The starting design was a nanobody that lay across a helical face of its target, an Smr domain-containing protein, and reached an adjoining strand and loop with CDR3.

Target sequence: MSSHILDLHGYRHHEVDLAVENFIYLNQEEMPLTIICGNSEKMLSLVRIVLDRSNAEYYDGEGYEYGQIKVHRLI

Starting design: EVKLVESGGGLVQPGGSLRLSCAASGSSSSLLIMGWYRQTPGKQRDLVADITILGSTYYGDSVKGRFTISRDNTKNTVYLQMNSLKPEDTAVYYCYGRLSVGAEYWGQGTQVTVSS

Predicted structure:
């Protein structure tokens, strides 16, 4: 029931595109959503590519929330 | 806790077909991704196919065009239609499921044997 959080720890890279796209469309009524990418710049970049492609409004987490991306809406 | 139960494995001749099923039960959380991996002794599990809640699919290169994954969300069940089976498809096939919060679950596996 964690409809607000997608935690990508342990996800394989081929799973990321599938997971992010499905997660934001399934939970668009529950925004803002949090995507936890960890300390991986590669994972952050992959997620941003998917979010850009999906026309999502998102912001990077700062400070304590580094490695997270907050998705506020689909445009 | 999610429990995954596979069925449909068995012995088949080359060129034959099998259909695997895997039903999920337990947790009220939806499995964002369900799929199949396979393993032969002494090797790592290899991806066969994935499918998401919305129906997006991804196939391993060795099975593209021969295998089709599908999913019935009302039954929390994933299916793998395996056509044009070859001896190299012989393996234990594991169902798996992945939650949005990182956790993954595995079935006990079902043996598929393709032999003359």
């Amino acid at each position: 029931m964690s409809s607000h959080i997608l935690d990508l720890h342990g996800y394989r890279h081929h799973e990321v595109d599938l997971a992010v796209e499905n997660f934001i469309y399934l939970n668009q009524e529950e925004m803002p959503l949090t995507i936890i990418c960890g300390n991986s710049e590669k994972m952050l970049s992959l997620v941003r590519i998917v979010l850009d492609r999906s026309n999502a409004e998102y912001y990077d987490g700062e400070g304590y929330e580094y490695g997270q991306i907050k998705v506020h809406r689909l445009i | 806790e999610v429990k995954l139960v596979e069925s449909g494995g068995g012995l088949v001749q080359p060129g034959g077909s099998l259909r695997l099923s895997c039903a999920a039960s337990g947790s009220s959380s939806s499995l964002l991704i369900m799929g199949w991996y396979r393993q032969t002794p002494g090797k790592q599990r290899d991806l066969v196919a994935d499918i998401t809640i919305l129906g997006s699919t991804y196939y391993g290169d060795s099975v593209k065009g021969r295998f089709t994954i599908s999913r019935d969300n009302t039954k929390n069940t994933v299916y793998l239609q395996m056509n044009s089976l070859k001896p190299e498809d012989t393996a234990v096939y594991y169902c798996y499921g992945r939650l949005s919060v990182g956790a993954e679950y595995w079935g006990q596996g079902t043996q598929v044997t393709v032999s003359s």

Residues were numbered sequentially along each chain, not by an antibody scheme. CDR1 and CDR2 covered the target helix from H14 to L26, framework residues Y37 and L47 met the target's R12 and H14, and CDR3 ran past its residues I5 to R12. All structures and binding outcomes were computed, and none was backed by experiment.

The S56T/V101N mutant was predicted to bind more avidly than the starting design. In CDR2, S56 had only grazed the target's L18 and N22, whereas threonine, with its extra methyl group, packed against L18. Position 101 in CDR3 remained peripheral, while binder Y96 gained contacts with the target's R12 and E15. The benefit could not be assigned to either edit, and both entered the running best.

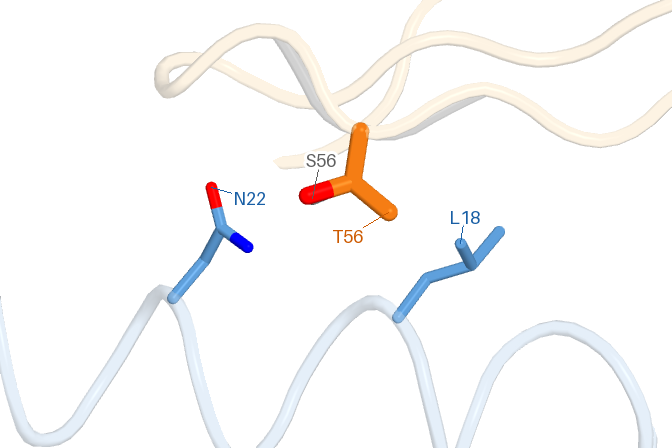
S56T beside target L18 and N22, with the old side chain gray, the new one orange and target residues blue. Throughout, dashed lines are the polar contacts of just the one model drawn; the text goes by what most predictions agree on, which may be fewer bonds.

Relative to the running best, S100F seemed in the model to strongly disfavor complex formation. This CDR3 position still touched the target's F23, but its backbone hydrogen bond to D7 gave way to one with Y11. The ring may have shifted the loop in this background, and the edit was dropped.

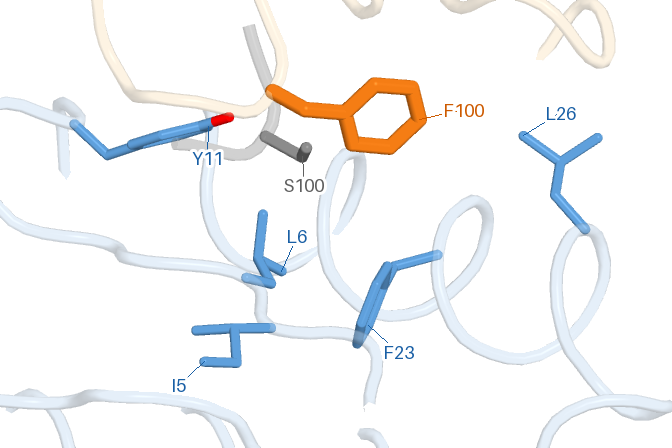
S100F near target L6, Y11 and F23.

Applied to the running best, R98T/N101H/E104D was predicted to disfavor binding greatly. No reliable pose emerged, and the mutant was discarded. Binder R98 had hydrogen-bonded to the target's G10 backbone, lain against Y11 and formed a salt bridge with E15, while binder E104 had paired with target R12. Shortening both side chains plausibly broke these links, although their effects could not be separated.

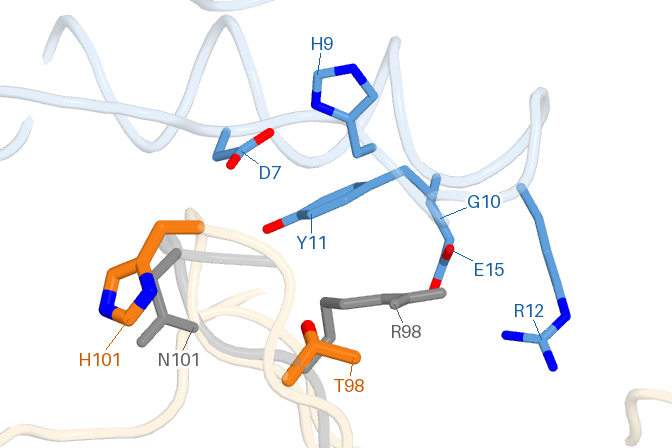
R98T and N101H laid onto the earlier pose, near target D7, Y11 and E15.

The computed consequence of T52L was strengthened binding. This CDR2 position gave up a hydrogen bond to the target's N22 but kept packing on L18 and N22, and binder I33 gained contact with target Y11. A larger nonpolar side chain apparently suited this patch of helix better than a hydroxyl did. The mutant became the running best.

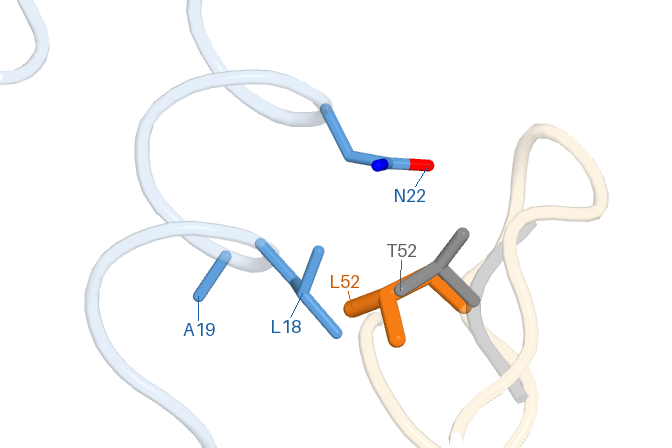
T52L against target L18, A19 and N22.

After R98K/S100R/E104L, the predicted affinity was far lower. The complex could not be modelled with confidence, and the edits were abandoned. Lysine kept the charge at binder position 98 but lacked arginine's flat, hydrogen-bonding guanidinium group. S100R put a charge beside the target's nonpolar L6 and F23, and E104L removed a partner for its R12. Any of these could have been responsible.

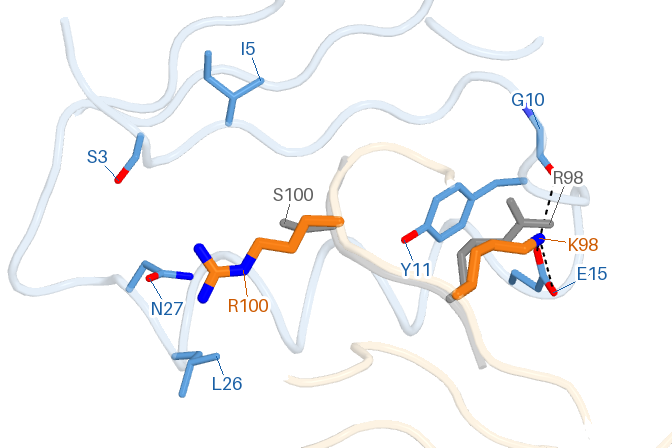
S100R and R98K near target I5, Y11, E15 and L26.

Put simply, I53E/R98G was expected to make the binder stick much less tightly. It gave no dependable pose and was set aside. Glutamate introduced a charge where CDR2 had rested on the target's hydrophobic L26, and glycine removed the side chain that had engaged its G10, Y11 and E15.

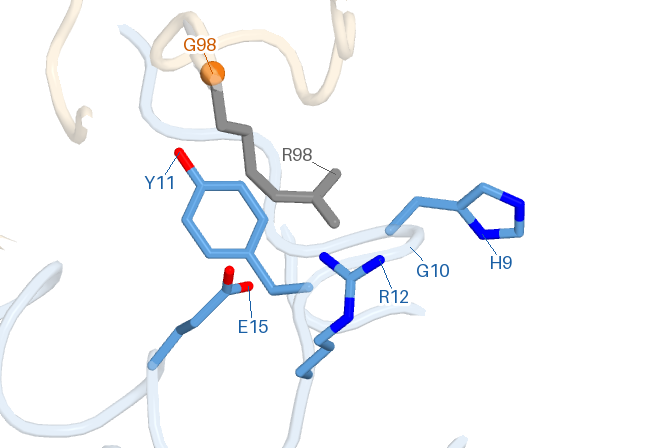
R98G laid onto the earlier pose, near target G10, Y11 and E15.

The S100W mutant was predicted to bind far less avidly than the running best. Tryptophan kept the backbone bond to the target's D7 and the packing on F23, and exchanged L6 for L26, while binder T56 lost a hydrogen bond to target N22. These modest changes did not explain so large a decline. Serine was retained.

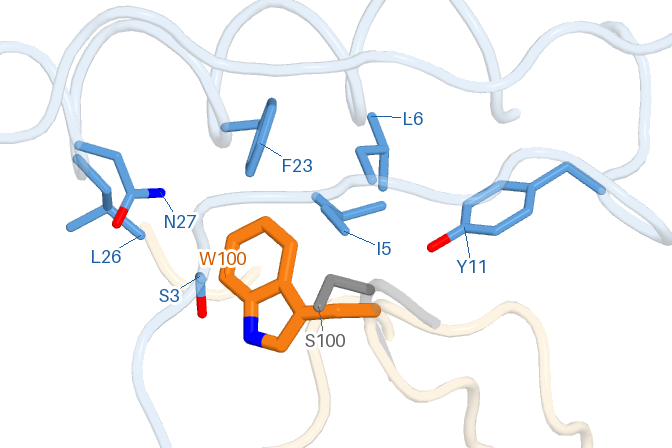
S100W near target L6, F23 and L26.

Relative to the running best, Y96N appeared to leave modelled complex formation essentially unaffected. The CDR3 tyrosine had hydrogen-bonded to the target's R12 and E15, which the shorter asparagine scarcely reached. Those bonds seemed dispensable, perhaps because binder E104 and R98 already engaged the same residues. The running best stayed as it was.

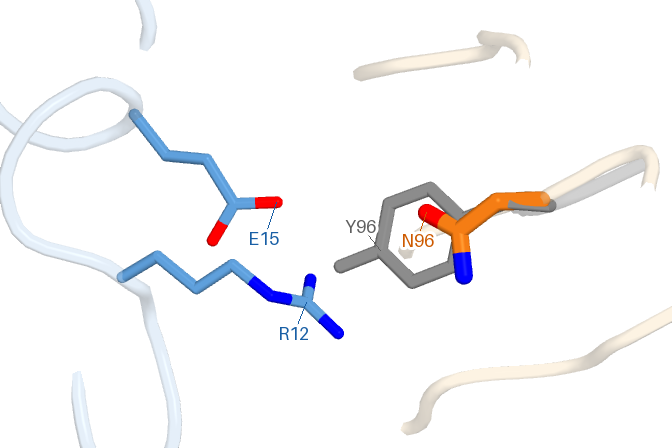
Y96N beside target R12 and E15.

Applied to the running best, L32I/L54Q/Y58D strongly disfavored binding in the prediction. No credible pose was found, and the mutant was dropped. Binder L32 had packed on the target's A19, L54 on its N22, Y25 and L26, and Y58 on its H14. Reshaping one of these contacts and making the others polar probably eroded the hydrophobic cover of the helix.

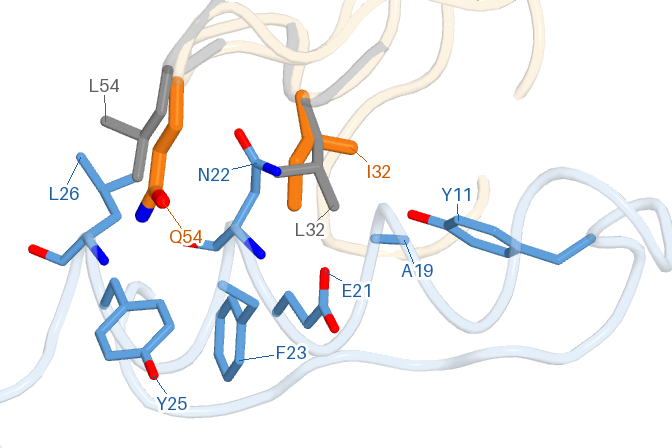
L32I and L54Q laid onto the earlier pose, near target A19, N22, Y25 and L26.

The predicted consequence of L32R/I53G/G55A was greatly weakened binding. The placement of the binder became uncertain, and the edits were not kept. Arginine brought a long, charged side chain to the target's small A19, and glycine removed the packing on its L26. Binder G55 had hardly touched the target, though alanine there might have strained the CDR2 loop.

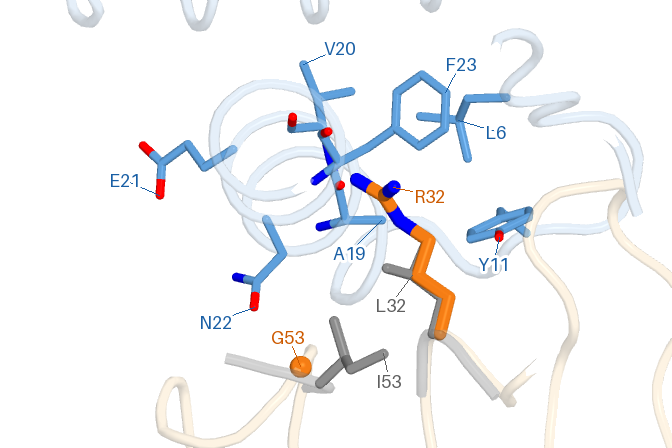
L32R and I53G laid onto the earlier pose, near target A19, N22 and F23.

After Y96N/L99A/S100F, the computed affinity was higher. Binder N96 again made little contact, and A99 preserved the backbone hydrogen bond to the target's Y11. This time F100 kept its backbone bond to target D7 while packing on F23 and L26, and binder G102 also paired with D7. On the helix, binder L52 gained A19 and Y58 gained L18.

Y96N alone had been neutral, and S100F had been unfavorable in an earlier background. The smaller residue at 99 may have let the loop accommodate the ring, but neither this nor a role for the intervening T52L was tested separately. All three edits were carried into the running best.

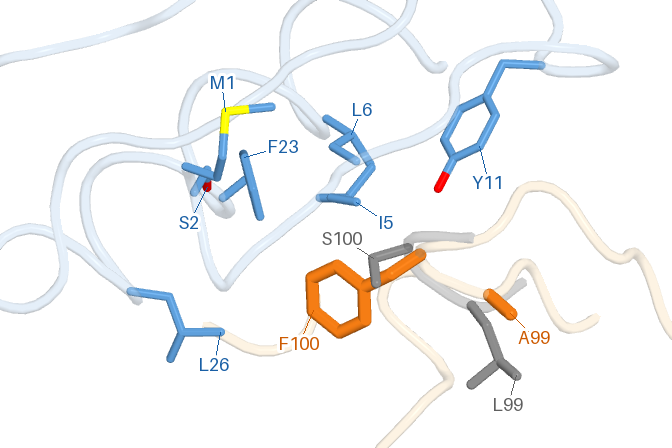
S100F and L99A near target Y11, F23 and L26.

Put simply, G102Y was predicted to loosen the binder's hold greatly. Tyrosine packed on the target's D7 and H9, but the backbone hydrogen bond that glycine had made with D7 disappeared. The main chain probably needed a close approach that the bulky ring prevented, and glycine was retained.

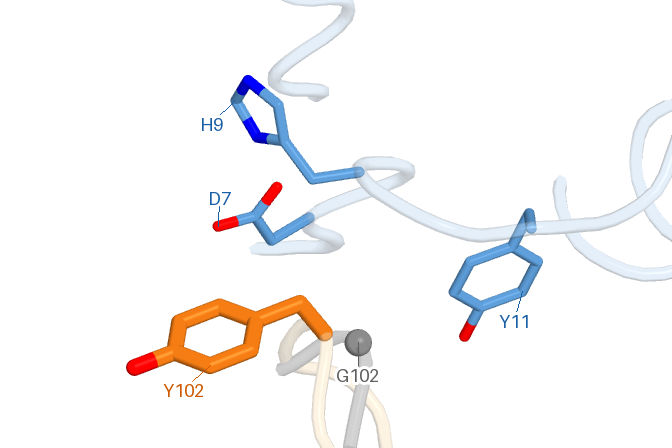
G102Y beside target D7, H9 and Y11.

The L52T/R98A mutant was expected to bind much less avidly than the running best. Threonine regained its hydrogen bond to the target's N22 but lost A19, reversing a favorable edit. Alanine still touched target Y11 but lost both the G10 hydrogen bond and the E15 salt bridge, and binder Y37 and T56 also lost hydrogen bonds. Both edits probably contributed, and neither was kept.

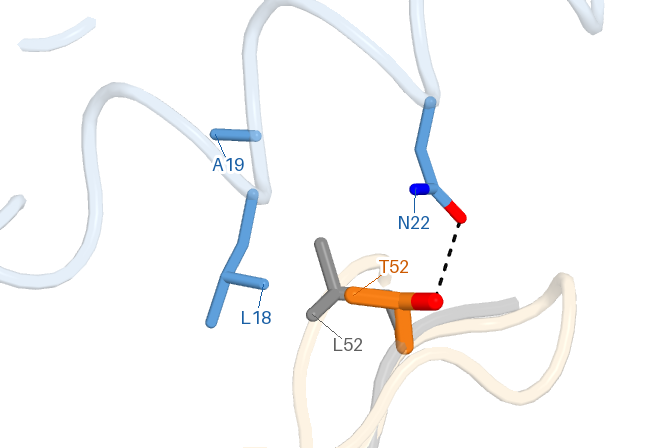
L52T against target L18, A19 and N22.

Relative to the running best, L32M/L52H/F100I seemed in the calculation to heavily disfavor complex formation. The mutant had no trustworthy pose and was discarded. Histidine put a polar ring where leucine had covered the target's L18 and A19, while the other edits reshaped the packing on its A19, F23 and L26. No single cause could be identified.

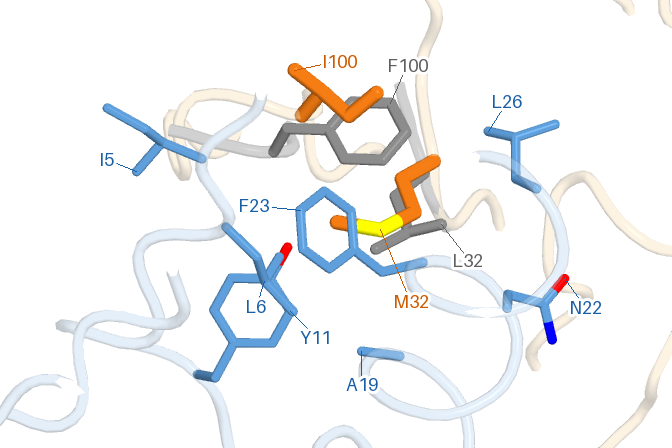
F100I and L32M laid onto the earlier pose, near target A19, F23 and L26.

Applied to the running best, R98G/F100L was predicted to be highly unfavorable to binding. It too lacked a well-defined pose and was dropped. Leucine offered the target's F23 and L26 less surface than phenylalanine had, but the loss of binder R98 was the stronger suspect. Every mutant without that arginine had fared far worse, although it was never replaced alone.

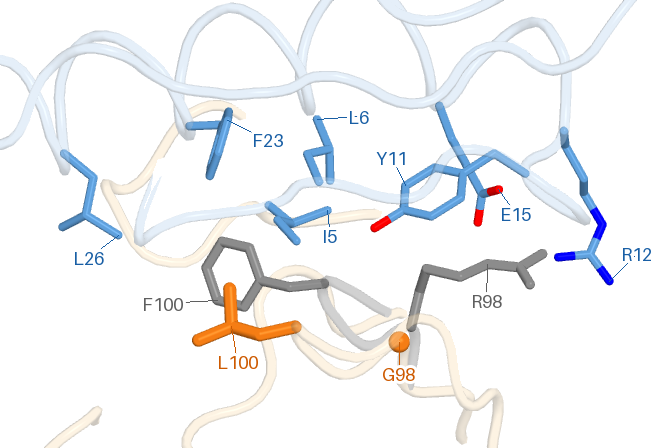
F100L and R98G laid onto the earlier pose, near target Y11, E15, F23 and L26.

The modelled consequence of D50G was preserved binding. The CDR2 aspartate had hydrogen-bonded to the target's H14 while lying close to the like-charged E15. Glycine made no stable contact, and binder Y37 took up a hydrogen bond to H14. The lost bond and the relieved repulsion may have roughly cancelled, and the edit was not adopted.

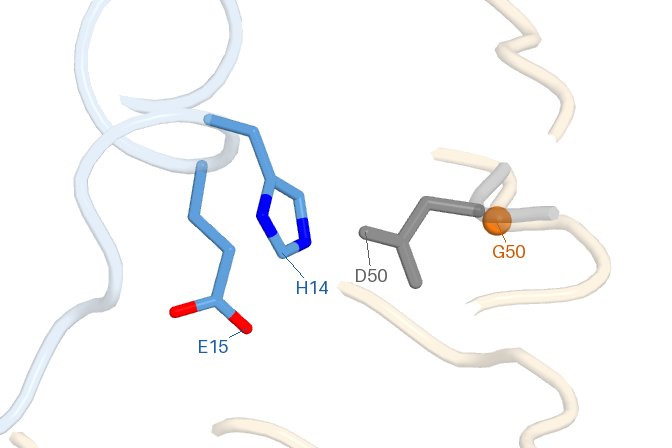
D50G beside target H14 and E15.

The best design overall therefore carried T52L, S56T, Y96N, L99A, S100F and V101N. It was predicted to bind far better than the starting design, through a confidently modelled interface.

Final design: EVKLVESGGGLVQPGGSLRLSCAASGSSSSLLIMGWYRQTPGKQRDLVADILILGTTYYGDSVKGRFTISRDNTKNTVYLQMNSLKPEDTAVYYCNGRAFNGAEYWGQGTQVTVSS

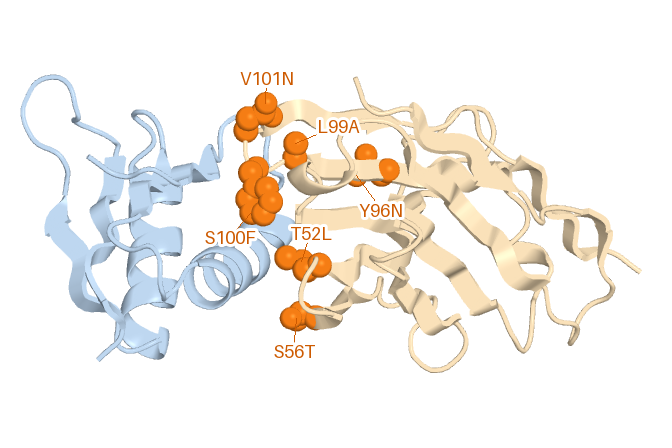
The final complex, with the target pale blue, the binder pale orange and side chains that differ from the start as orange spheres.

Taken together, the predictions favored a hydrophobic cover for the target helix: leucine at binder position 52 over L18, A19 and N22, with L32, I53, L54, T56 and Y58 around it. In CDR3 they favored arginine at 98 to engage the target's G10, Y11 and E15, and glycine at 102 for backbone pairing with D7, while E104 supplied a salt bridge to R12. Phenylalanine at 100, against the target's F23 and L26, was favored only in the company of L52, N96 and A99. The binder side chains at 50 and 96 appeared dispensable. The predictions argued against tryptophan at 100, a bulky ring at 102, and combinations that removed R98 or placed polar or charged groups on the helix's nonpolar patches.